# Mutating a minibinder against a PAAR domain-containing protein

The target is a PAAR domain-containing protein from the Telluria group.

Target sequence: MKRYHITLGASTSAGGKVISASSACLINGVRIALEGDQIFCPACKSPGKIALCGTRIPESWNGKQVALQDDLCLCRCPSPPRLIAIQSLKCQILDGDSATSPEAAASLARQQIQSDALQDPKDQIVLRLLDDYSQQPLAARRYRLEFSDKVVEGQTDSDGYTAPFDAADRKQLVAWQVIE

Starting binder sequence: GDLYEAAPDPRRSRLDYRVNADFYDGEPVNLDVMVPRERRRSPRYRFRLDGDRLRIEDDDGNVAEFTLRRLPQ

In silico complex, binder last:
Amino acid sequence: MKRYHITLGASTSAGGKVISASSACLINGVRIALEGDQIFCPACKSPGKIALCGTRIPESWNGKQVALQDDLCLCRCPSPPRLIAIQSLKCQILDGDSATSPEAAASLARQQIQSDALQDPKDQIVLRLLDDYSQQPLAARRYRLEFSDKVVEGQTDSDGYTAPFDAADRKQLVAWQVIE
Amino acid sequence: GDLYEAAPDPRRSRLDYRVNADFYDGEPVNLDVMVPRERRRSPRYRFRLDGDRLRIEDDDGNVAEFTLRRLPQ
């Protein structure tokens, strides 16, 4: 059984689109998406996150496993849409059928999201720097964020993220600049 | 909360402003900013969000205005 890797721009069974891919691995210049990467779902008009479902070979980037065809889009849909790979160059070759039900996988992933929310994830903003043409992350780029009462400088990480800042700072954000 | 995208107004803006934003209760929670890789420095971009309008200005007086629209149903 072949389960193809999910890349940036892949679709869901509900017409959604994978809009982030946080791995360092590329297939034809397009990044492989990981668990927790973002999806927009037009069917329920909500943001979604990739959740793992089914048998796989462990394959991780920065502590998160690669997304595969038929993994789940955790959005507001009552039945989670399935991810659809848009490439056929890289896959996992697996023995036998997946034993994990989509509902069991979705329930576990939602419990993890609720647990993370209790630790204040929605009170932090994430700012990501991407290349305009390839949409790949721009790593190690120096940035300056200006707030009403302070200036913060840093470098983007390997996935293009700035350091997180809390909700109070989010409302104060006035300007940003890539300074190298 | 609702998900919005910034739709540029080409008559009033430079087309190299690209922003994807997720909003919850009218506040941004996730901002993706896109810059050409070969650029060592960017202009300084200032943000102002006023209702459903996002305004970005640089230090050279260039202005990009966006209307935040709900994504299609």

All structures, and all gains or losses in binding, are computed rather than measured.

## 1. R41→G and Y45→F

This variant models R41→G with Y45→F, and the pair appears to impair binding. In the starting binder, loop residue R41 rests against target I179, while strand residue Y45 packs and pairs backbones with target W176. The variant has no reliable placement. Glycine removes a side chain and may loosen the loop, but the effects of the mutations cannot be separated.

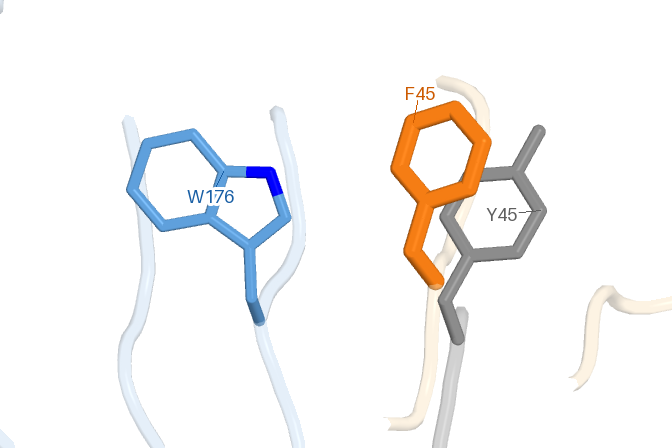
Y45→F beside target W176, with the old side chain in gray, the new one in orange and the target in blue. The close-ups each come from a single predicted structure, whose polar contacts are dashed; the text follows the consensus of the predictions, so the two can differ.

## 2. R41→K and S42→Y

Relative to the incumbent, still the starting design, R41→K with S42→Y makes the predicted interaction weaker. Binder R41 touches target I179, and S42 hydrogen-bonds to target Q177 and V178. No dependable pose emerges afterward. Lysine keeps the charge, but tyrosine may be too large to reproduce serine's close approach to the target backbone. Either mutation could be responsible.

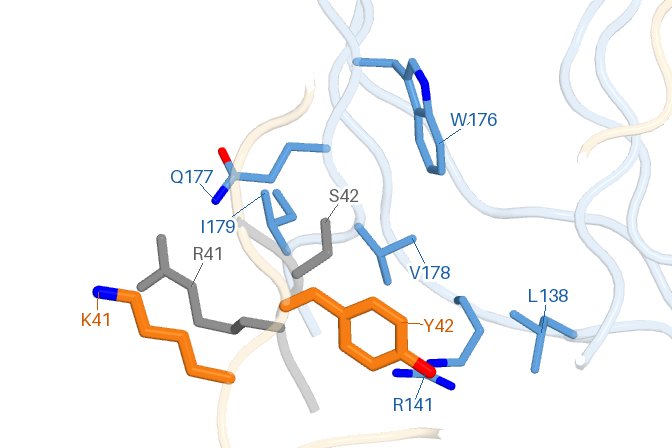
S42→Y and R41→K near target Q177, V178 and I179.

## 3. R40→I

For R40→I, computed binding is lower. Binder R40, in the same loop, bonds backbone to backbone with target E180, and the variant cannot be positioned with confidence. Isoleucine branches close to the main chain, so it may disfavor the loop shape that this bond needs.

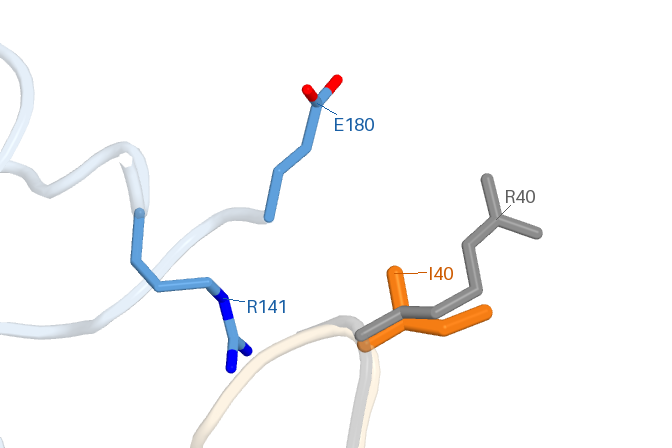
R40→I near target R141 and E180.

## 4. R41→P and P43→D

With R41→P and P43→D in place, the binder is predicted to underperform the incumbent. Beforehand, binder R41 lies against target I179 and P43 only grazes W176 and Q177; afterward, the pose is uncertain. Moving a proline changes where the loop is rigid, which could misalign it.

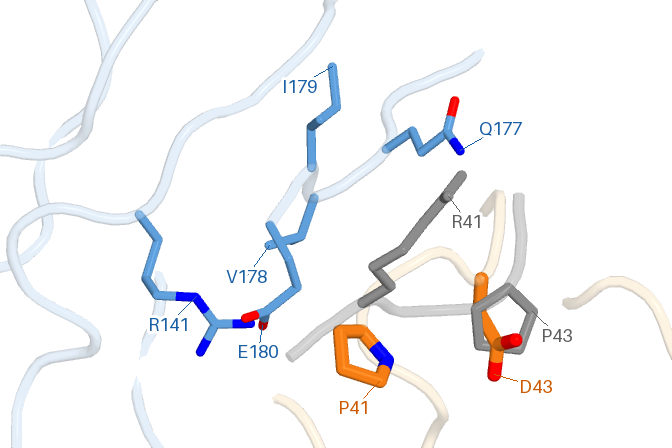
R41→P and P43→D along target Q177 to E180.

## 5. R44→K

According to the structural model, R44→K decreases binding. Binder loop residue R44 forms a salt bridge with target E146 and lies against A175 and Q177. The lysine variant yields no trustworthy pose, suggesting that arginine's reach or flat guanidinium group matters beyond its charge.

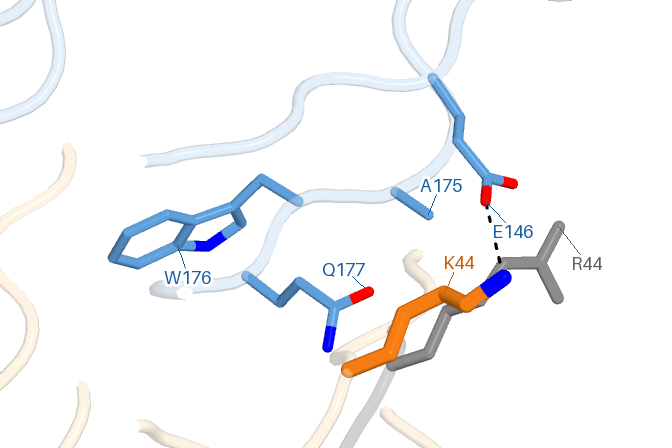
R44→K near target E146, A175 and Q177.

## 6. D22→F and Y45→F

Where D22→F and Y45→F are made, predicted affinity climbs sharply. On the binder's second strand, D22 has no stable partner, whereas F22 packs against target L8 and I19. Binder F45 keeps tyrosine's packing and backbone pairing with target W176. Elsewhere, binder L3 and Y24 now reach target K17 and F40, respectively, although binder R18 comes near the like-charged target R31.

Covering a hydrophobic patch plausibly helps, but this variant isolates neither mutation. Both carry forward in the new incumbent.

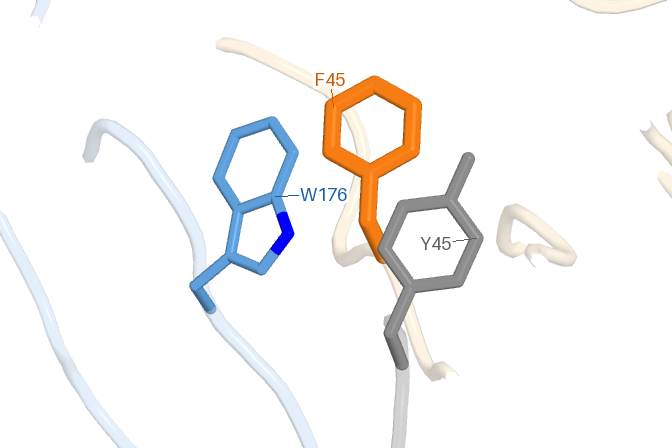
Y45→F beside target W176.

## 7. N30→S and R40→I

The modeled change here is N30→S with R40→I, and it appears to weaken binding. On the binder's third strand, S30 retains asparagine's packing and hydrogen bond to target I19. Binder I40 merely rests against target E180, where R40 made backbone hydrogen bonds to R141 and E180. Binder D32 also loses target S20. These losses may outweigh new packing between binder F47 and target A175.

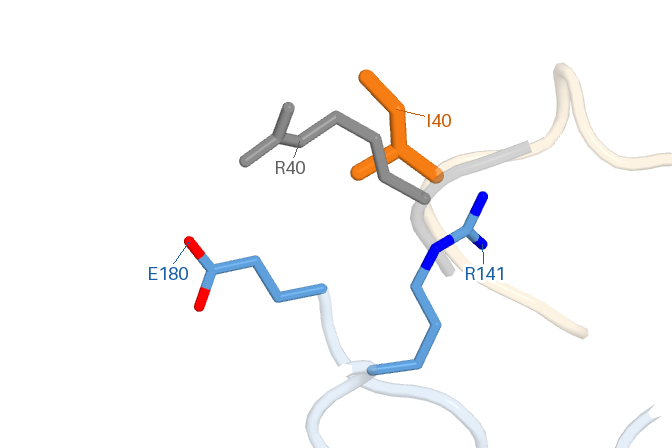
R40→I beside target R141 and E180.

## 8. P28→T

Relative to the incumbent, P28→T makes the computed interaction much weaker. Binder P28, early in the third strand, sits against target I125 in the incumbent. Small, polar threonine may suit that spot poorly, but without a reliable pose the cause stays open.

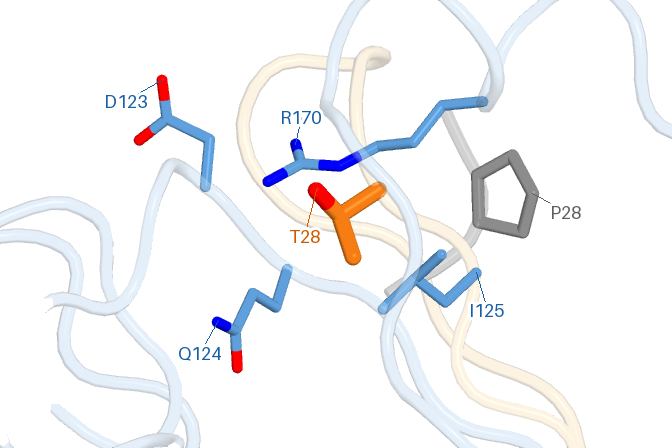
P28→T laid onto the earlier design's pose, near target D123, Q124, I125 and R170.

## 9. N30→S

For N30→S alone, predicted binding is lower. Serine again preserves the contacts with target I19, so these do not explain the drop. Farther away, binder R18 loses its salt bridge and hydrogen bond to target D132, and binder D32 its bond to target S20. A new salt bridge from binder R37 to target D131 apparently fails to compensate.

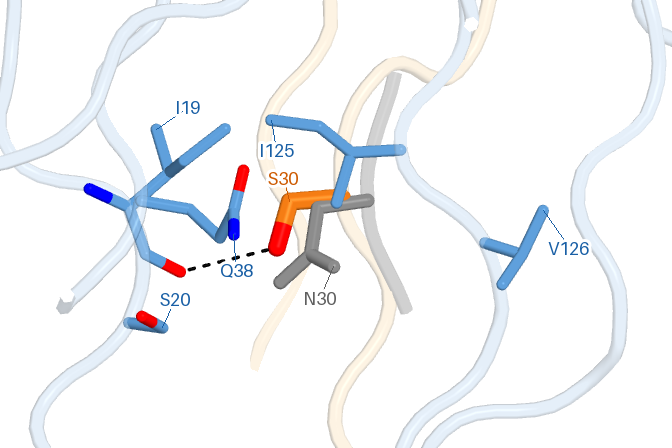
N30→S near target I19, S20 and Q38.

## 10. P28→F and P36→Y

With P28→F and P36→Y in place, the modeled binder falls far short of the incumbent. Binder P28 contacts target I125, while loop residue P36 only brushes D131 and D132. The variant finds no convincing placement. Both mutations trade a backbone constraint for aromatic bulk, and neither can be blamed alone.

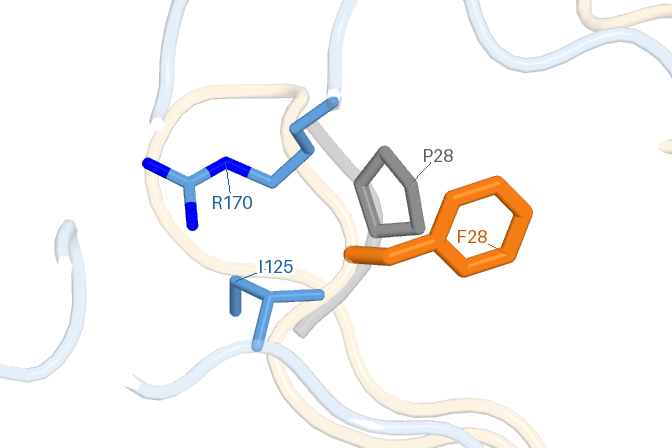
P28→F near target I125 and R170.

## 11. F22→I

According to the model, F22→I reduces binding. Binder F22 spans target L8 and I19, but isoleucine reaches only I19. Binder D32 and L71 also lose their respective contacts with target S20 and K17. Hydrophobicity alone seems insufficient here, and the ring's shape may help seat this side of the binder.

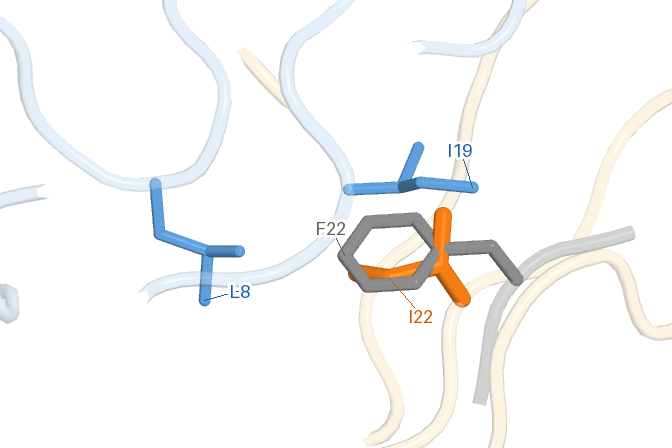
F22→I beside target L8 and I19.

## 12. P36→Q

Where P36→Q is made, expected affinity drops steeply. Proline and glutamine both skim target D131 and D132, so local contacts offer no explanation. Binder D32 loses target S20, and binder R41 its hydrogen bond to target I179. Proline may serve to shape the loop as it leaves the third strand.

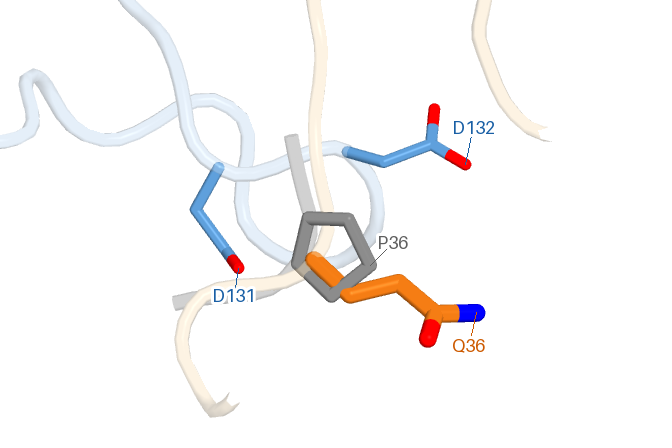
P36→Q near target D131 and D132.

## 13. N20→H and V29→E

This case models N20→H with V29→E, and binding appears severely impaired. Binder N20, on the second strand, scarcely meets target L8, while V29, on the third, packs against target F40. The variant's pose is unresolved. Burying a carboxylate beside that ring would probably be costly, though histidine may contribute too.

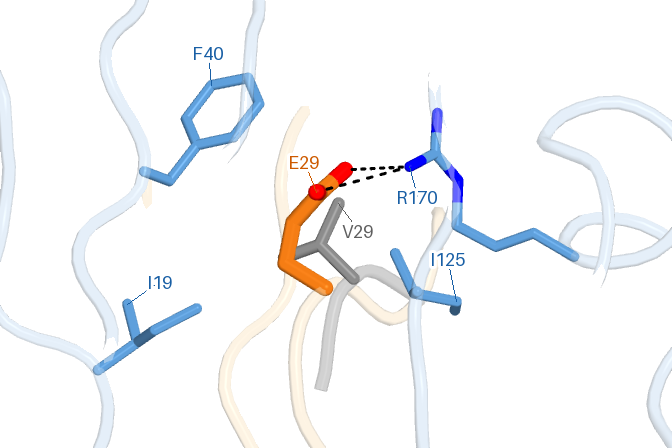
V29→E near target I19, F40 and I125.

## 14. V29→I

Compared with the incumbent, V29→I makes the predicted interaction weaker. Isoleucine keeps valine's contact with target F40 and adds I19. However, binder D32 stops packing against target S20, and binder R41 loses its hydrogen bond to target I179. The extra carbon may nudge the binder out of its fit.

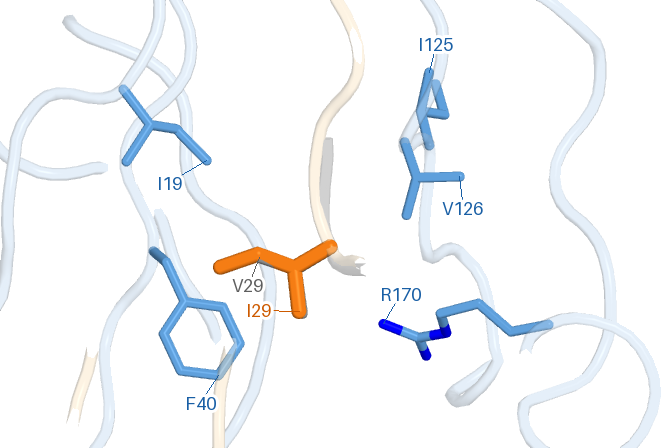
V29→I near target I19 and F40.

## 15. P28→L

For P28→L, computed binding is higher. Proline's packing against target I125 gives way to a hydrogen bond from the L28 backbone to target R170. Binder V35 gains contact with target L129, while packing against target S20 and L138 by binder D32 and R37 is lost.

Leucine may let the strand settle more favorably. Simply removing proline cannot be the whole reason, since threonine fares so poorly. The mutation carries forward in the new incumbent.

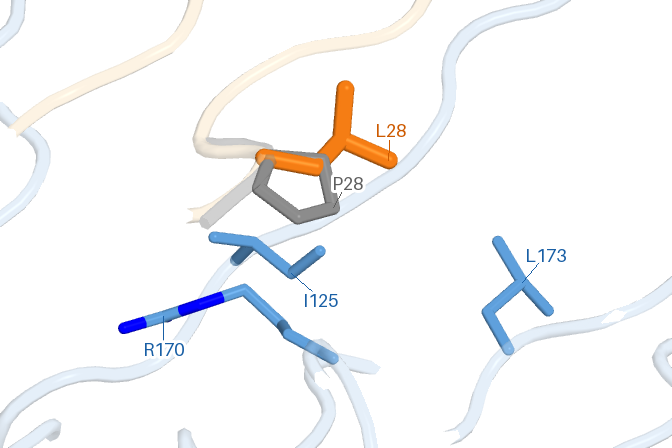
P28→L near target I125, R170 and L173.

## 16. R39→F

With R39→F in place, the binder is expected to trail the incumbent. The backbone of binder loop residue R39 bonds to target R141, whereas phenylalanine instead lies against V178 and E180. Binder R40 also loses its bond to R141, and binder S42 its backbone pairing and packing with V178. The ring seems to gain its contacts at the expense of the surrounding loop.

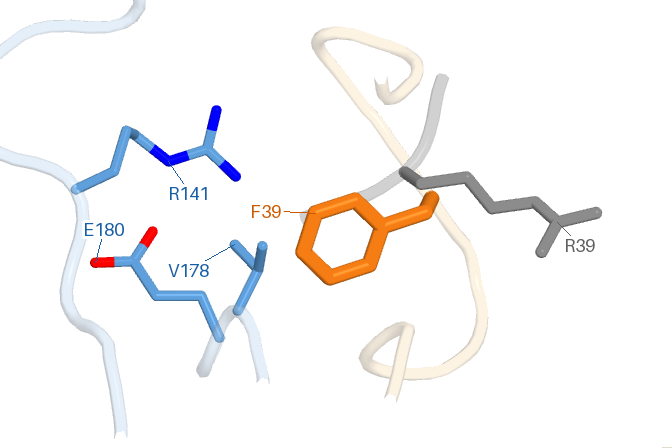
R39→F near target R141, V178 and E180.

## 17. F22→Y

According to the structural model, F22→Y greatly decreases binding. In this incumbent, binder F22 contacts target I19, and tyrosine does the same. Binder D32 loses its hydrogen bond to target S20, while binder R37 regains target L138. These shifts hardly explain so large a drop; the added hydroxyl may be poorly accommodated on a hydrophobic surface.

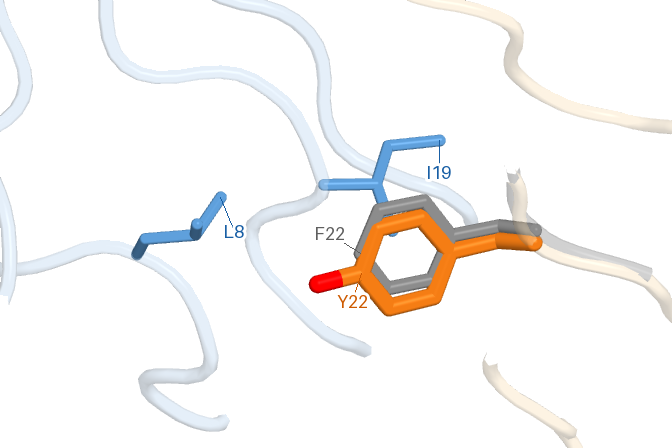
F22→Y beside target L8 and I19.

## What the target wants from a binder

The best design is variant 15, which carries D22→F, P28→L and Y45→F. Its interface is modeled with confidence, and its predicted binding is far better than that of the starting design.

Final sequence: GDLYEAAPDPRRSRLDYRVNAFFYDGELVNLDVMVPRERRRSPRFRFRLDGDRLRIEDDDGNVAEFTLRRLPQ

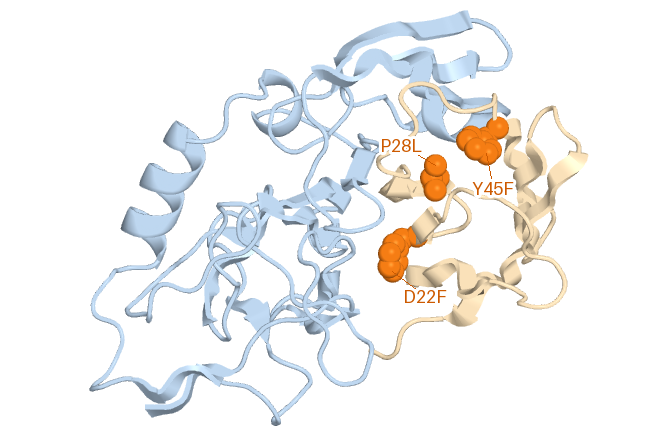
The final complex, with the target in pale blue, the binder in pale orange and the side chains that differ from the start as orange spheres.

The predictions favor backbone pairing supported by hydrophobic side chains. Binder L31, V33 and V35 pair along target R128, L130 and D132, while binder S42, F45 and F47 pair with target V178, W176 and V174. Nonpolar binder residues L31, V33, F45, F47 and I56 gather around target W176.

They also favor covering target I19 and F40. Phenylalanine at binder position 22 does better than isoleucine or tyrosine, valine at 29 better than isoleucine, and asparagine at 30 better than serine. Nearby, leucine is the best residue tried at 28. Salt bridges join binder R44 to target E146, binder E27 to target R170 and K171, and binder R18 to target D132.

The predictions disfavor threonine at 28 and every variant tried in the binder loop from P36 to R44, even lysine for arginine. They favor keeping P36 despite its slight contact, and avoiding bulk that adds local packing but costs hydrogen bonds elsewhere.